# Interface edits in a minibinder against CHCHD7

The target is coiled-coil-helix-coiled-coil-helix domain-containing protein 7 (CHCHD7) from Laurasiatheria, or possibly one domain of it. Its binding site is mostly helical and mixes hydrophobic and aromatic side chains with basic ones.

Target sequence: MPMVARRLRDPDINPCLSESDASTRCMDENNYDRERCSTYFLKYKNCRKFWNSIMVQRRQNGVTPSMPTAAERDEILGSMGKMPY

Starting sequence of the 92-residue binder: DVEELVEELEREVLKLQDLIIDLLLADDEKEFEKKFKKFEKIVEIALELIKILEKDPDGLDPWVREFIEKVKEEIKKGEKSVFFAFIRKRKQ

Here is the predicted structure of the unmutated complex.
């Protein structure tokens, strides 16, 4: 029933939505000049790299879901003291 | 069966989103060509899944039809980003 908002924009499945949106916005605002937007692209990749590493660790430990939900990610980031990406 | 196709389409579109960023960051022609072939293949698979789903549009729940339209938008956005970032700047 409440399924539509979950698919492509579901934060529990896609951890890096805000970084993806920032990258898209930069391209739209800069006439697709990718060199002006590389910092945003790198932040997205670093976000994906970090959460993929957490997902691999959780999978190895038998934790489900292996990709942490949005709430779980907030807890992990809160425990770190510094933003890892 | 419809749910399986939607799940497969969702997975392909999420791969597409990630791959677009890899393409935009590519500095090596060989790496770009390799990833662009993957991009083309993913788009082809996604469009084929959409065609299968749309063969019986009256049998689709409204949320599936809305999801398909959002997927089409994401594919078009991705193709535009790659096209404008690379193809228009090649000739100087």

All structures and binding outcomes here come from computed models of the complex, not from measurement.

At the start, binder helix 1 runs from target R7 and L8 to a patch around target F41, Y44 and K45, while helix 3 meets target L8, Y32, D33 and R34. Each candidate is compared with the parent sequence, the best design up to that point.

## E10M+E74Q

With E10M+E74Q, predicted affinity is essentially unchanged, and the parent sequence stays. In helix 1, binder E10 lies against target R7 and forms a salt bridge with it. Methionine keeps the packing and reaches target L8, while binder E7 takes over the salt bridge, which may compensate. Position 74 in helix 3 only grazes target L8 with either side chain.

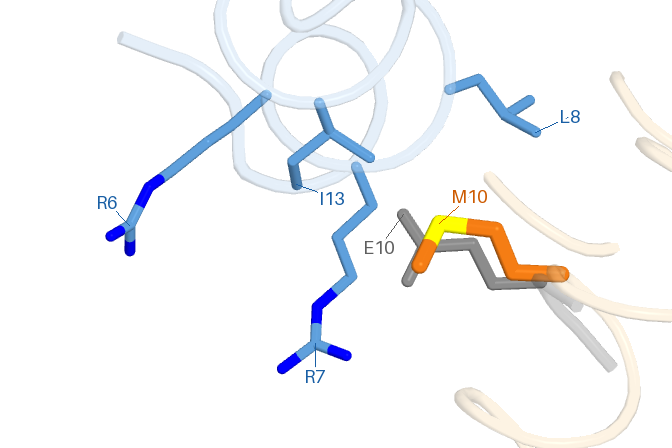
Binder edit E10M, with the old side chain in gray, the new one in orange and target R6, R7, L8 and I13 in blue. Each close-up shows one of several predicted models, with close polar atoms joined by dashes; some don't hold up in repeat predictions, and the text doesn't count them.

## E10V

The E10V candidate ranks lower and is dropped. Valine cannot form the salt bridge to target R7, and the binder is no longer placed reliably. Since methionine is tolerated alongside E74Q, charge loss may matter less than valine's short, β-branched side chain, which suits a helix poorly.

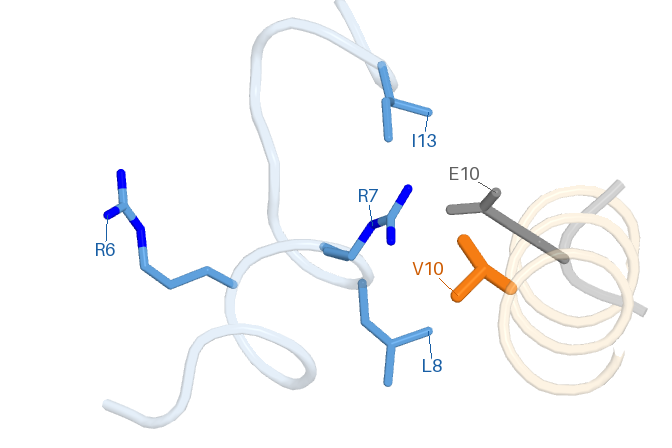
Binder edit E10V with target R6, R7, L8 and I13.

## L24M

L24M leaves the ranking about level and is not kept. Both side chains at this helix 1 position rest on target F41, and the backbone hydrogen bond to target R34 persists. Methionine trades packing on target M27 for R34, which binder F86 no longer contacts, suggesting an even exchange.

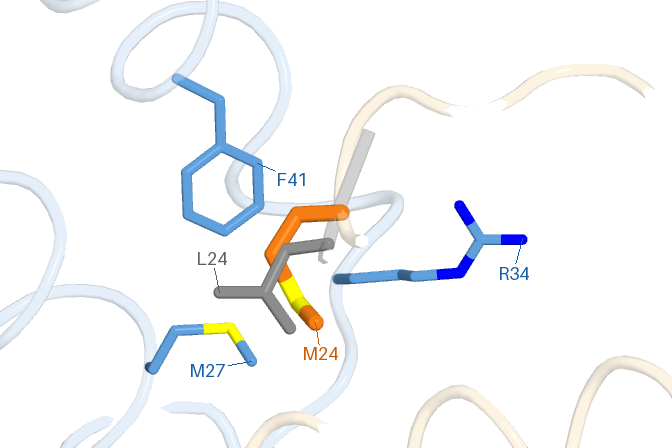
Binder edit L24M with target M27, R34 and F41.

## F84Y

F84Y is predicted to bind worse, so phenylalanine stays. Either ring on helix 3 lies against target Y32, and the added hydroxyl gains no evident partner. Elsewhere, binder E10 loses its packing and salt bridge with target R7, and binder F86 leaves target R34. These losses may account for the decline, although the local contact does not explain them.

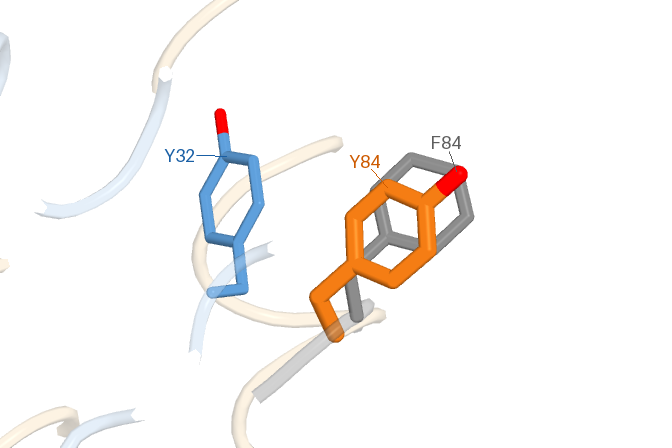
Binder edit F84Y beside target Y32.

## F67L+K89R

The calculation disfavors F67L+K89R, and the pair is discarded. In helix 3 of the parent sequence, F67 covers target L8 and K89 forms a salt bridge with target D33. Both edits preserve chemical class but alter shape. The candidate's placement is uncertain, and their effects cannot be separated.

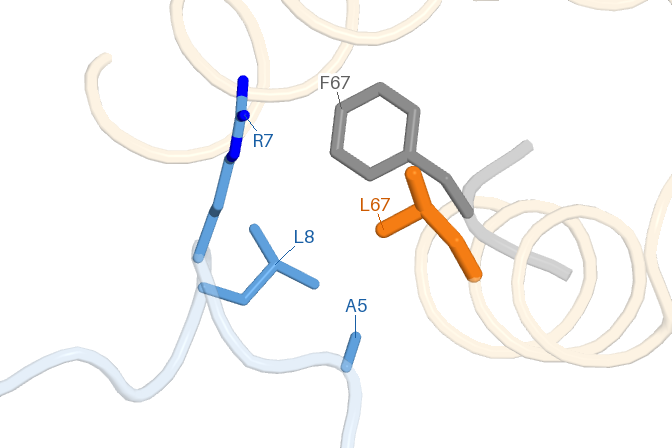
Binder edit F67L with target A5, R7 and L8.

## V6E+F67Y

Predicted affinity decreases with V6E+F67Y, and neither edit is retained. V6 in binder helix 1 only brushes target R7, whereas binder F67 packs against target L8. A hydroxyl may be unwelcome beside that leucine, but there is no dependable pose to show it, and the new glutamate could also contribute.

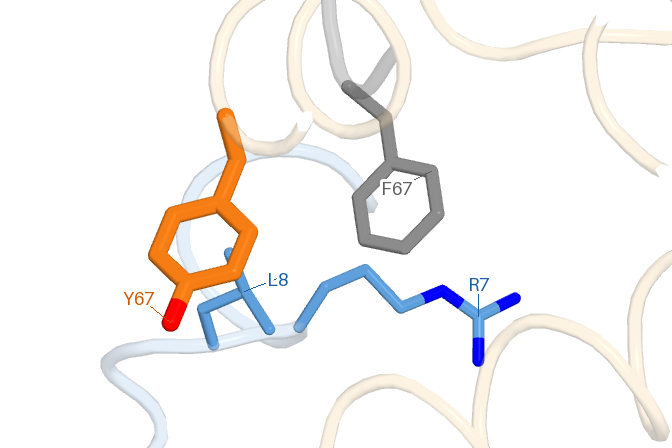
Binder edit F67Y, laid onto the earlier design's pose, with target R7 and L8.

## L25F+E74D

L25F+E74D ranks far lower and is set aside. In the parent sequence, L25 of helix 1 sits against target F41, L42 and K45, while binder E74 scarcely reaches target L8. The candidate has no well-defined binding mode. Phenylalanine may crowd the patch, and aspartate, a weaker helix former than glutamate, may unsettle helix 3.

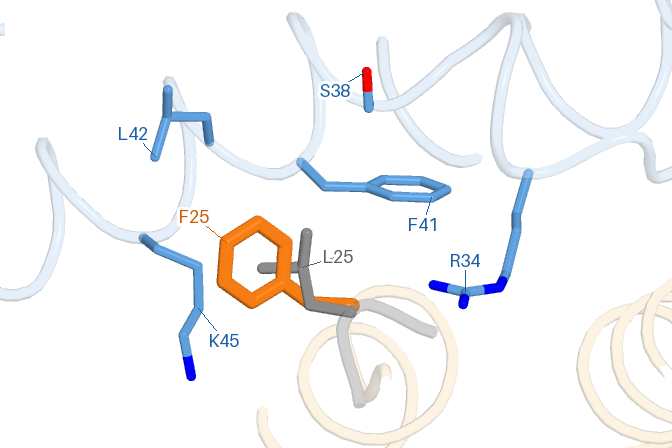
Binder edit L25F with target R34, S38, F41, L42 and K45.

## Q17Y+E66D

With Q17Y+E66D the modelled interaction gets weaker, leaving the parent sequence in place. Q17 in binder helix 1 skims target N14, and tyrosine spreads equally light contact over target L8, R9, N14, L17, S20 and Y44. Position 66 in helix 3 has no consistent partner in either form.

Binder L24 gains packing on target Y32, and hydrogen bonds appear to target R34 and N31, but binder L25 and F86 lose packing on target L42 and R34, respectively. The ring may shift the interface without seating firmly, though its effect is not isolated.

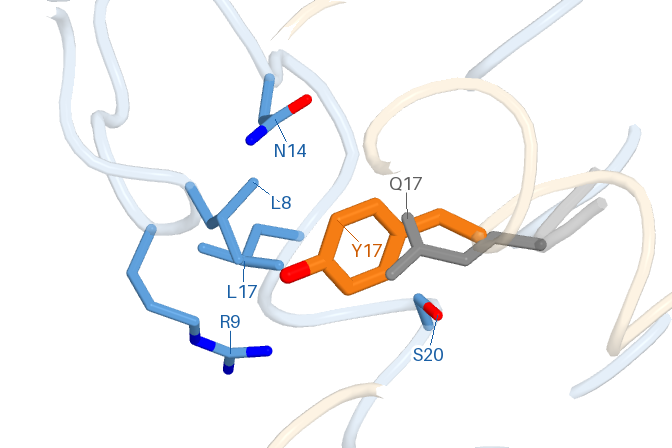
Binder edit Q17Y with target L8, R9, N14, L17 and S20.

## L25D

L25D is predicted to bind better, and this candidate becomes the parent sequence. Leucine offered nonpolar contact with target F41, L42 and K45. Aspartate still touches F41 and forms salt bridges with target R34 and K45, so a small acid appears to suit the space between these basic residues.

Target Y32 also gains packing from binder L24 and R88 and a hydrogen bond from binder S81. Together, the gains seem to outweigh losing the salt bridge from binder D22 to target K45 and the backbone hydrogen bonds from binder L24 and A26 to target R34.

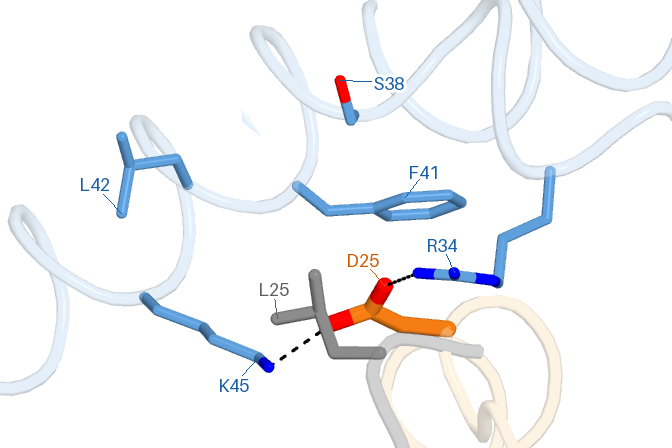
Binder edit L25D with target R34, S38, F41, L42 and K45.

## E10P

E10P is strongly disfavored by the calculation and is rejected. In the current parent sequence, E10 makes its packing contact and salt bridge with target R6. Proline removes the charge and lacks the amide hydrogen needed within a helix. Distortion of helix 1 would fit both the large decline and the lack of a reliable pose.

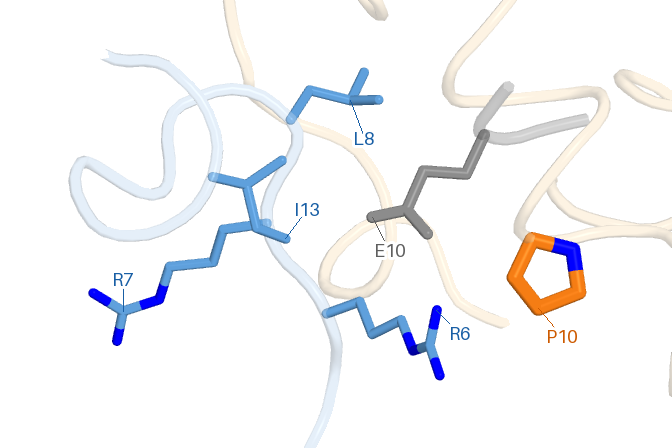
Binder edit E10P, laid onto the earlier design's pose, with target R6, R7, L8 and I13.

## L14M+I21F

Predicted affinity decreases sharply for L14M+I21F, which is not carried forward. In binder helix 1, L14 lightly touches target L8, I13 and N14, whereas I21 is seated against target F41 and Y44. Crowding by the larger ring is a plausible cause, but the candidate cannot be positioned with confidence and neither edit is tested alone.

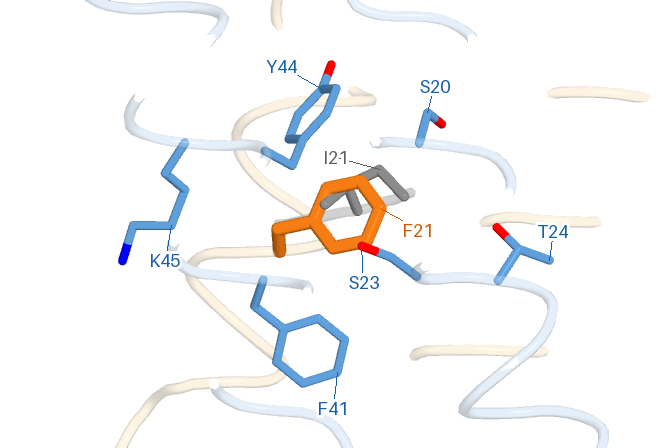
Binder edit I21F with target S20, S23, T24, F41, Y44 and K45.

## V13A

V13A ranks lower, so valine remains. Both residues at this helix 1 position contact target L8, but alanine presumably buries less of it. A new hydrogen bond from binder Q17 to target N14 and added packing of binder D25 on target K45 apparently do not make up the difference.

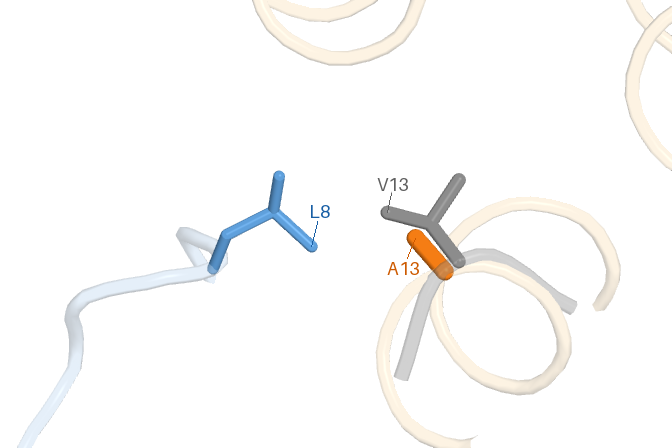
Binder edit V13A beside target L8.

## A85G

A85G weakens the modelled interaction and is dropped. Alanine and glycine at this helix 3 position both make only marginal contact with target Y32, so the contacts do not explain the result. Glycine's flexibility may destabilize the helix.

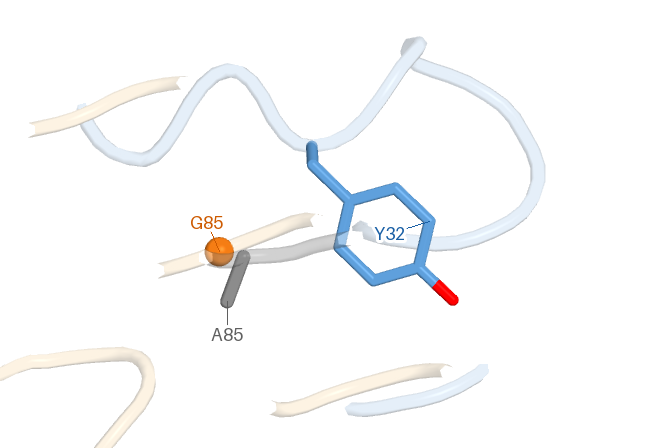
Binder edit A85G beside target Y32.

## F67L

On its own, F67L is predicted to bind worse, and the parent sequence is unchanged. Leucine still meets target L8, and binder D25 gains packing on target K45, but binder I21 loses target F41. The broader phenyl ring may help hold the binder in an orientation that also seats helix 1.

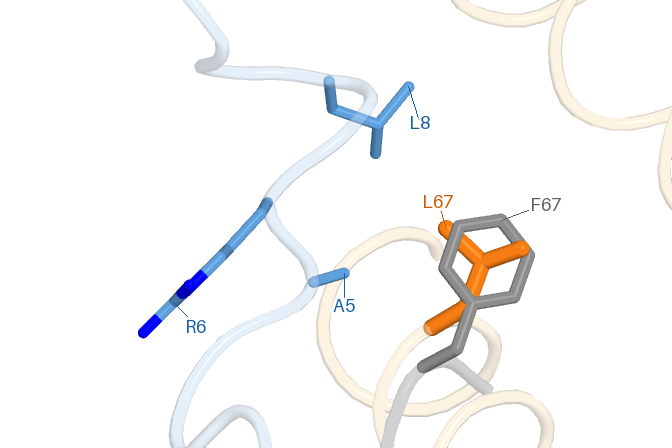
Binder edit F67L with target A5, R6 and L8.

## D18G+D27E

The calculation favors D18G+D27E, and both edits enter the parent sequence. In helix 1, binder D18 gives up its hydrogen bond to target Y44, which glycine hardly touches. In the following loop, the longer E27 turns a glancing contact with target R34 into a salt bridge, and binder D25 adds a backbone hydrogen bond to the same arginine. Closer engagement of R34 is a plausible reason for the gain, but either edit could contribute.

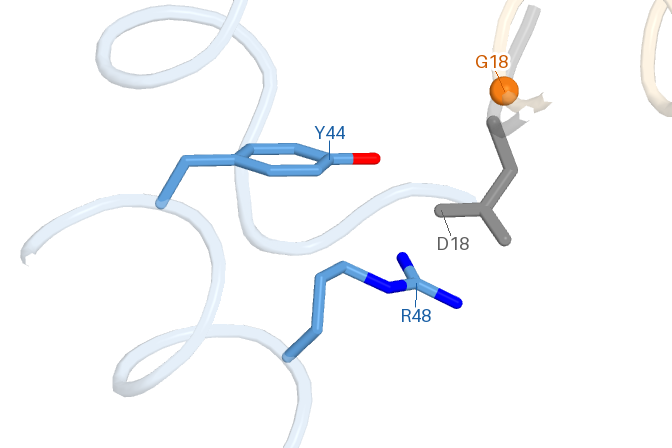
Binder edit D18G with target Y44 and R48.

## G18R

Predicted affinity increases with G18R, which is kept. Where glycine only grazed target Y44, arginine extends to pack against target R48. This brings like charges together, so charge pairing does not explain the gain. Added side-chain contact and a better helix-forming residue may outweigh the repulsion.

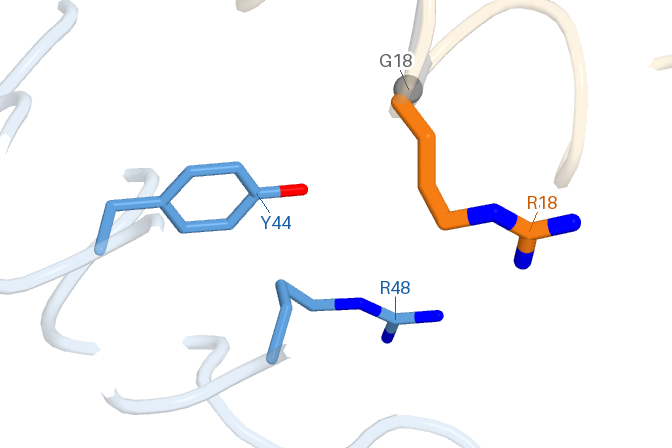
Binder edit G18R with target Y44 and R48.

## D18R+L25D+D27E

The best design overall carries D18R+L25D+D27E relative to the start. It ranks far higher than the starting design, and its interface is predicted with confidence.

Final sequence: DVEELVEELEREVLKLQRLIIDLLDAEDEKEFEKKFKKFEKIVEIALELIKILEKDPDGLDPWVREFIEKVKEEIKKGEKSVFFAFIRKRKQ

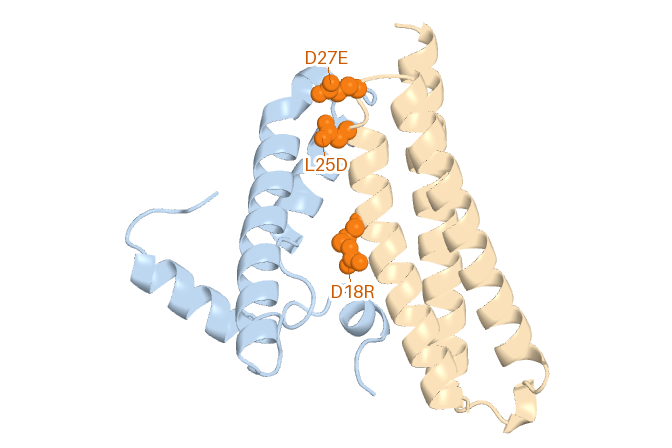
The final complex, with the target in pale blue, the binder in pale orange and the side chains that differ from the start as orange spheres.

## What the predictions favor against this target

The predictions favor closely fitted hydrophobic contacts: binder V13, F67 and V71 around target L8, binder I21 and L24 on the surface around target F41, and binder F84 on target Y32. Valine is preferred to alanine at position 13, and phenylalanine to leucine at 67 and to tyrosine at 84. Position 24 accepts leucine or methionine.

Around these contacts, the calculation favors a small acid at binder position 25, between target R34 and K45, and arginine over glycine at 18, against target R48. Glutamate at 27 is supported only as part of a pair, and its salt bridge is not among the final contacts. Binder E10 and R88 pair with target R7 and D33 in the final model, although position 10 may also accept methionine.

The predictions argue against proline or valine at binder position 10 and glycine at 85. Phenylalanine at 21 or 25 also looks best avoided, with the caveat that each is tested only alongside another edit.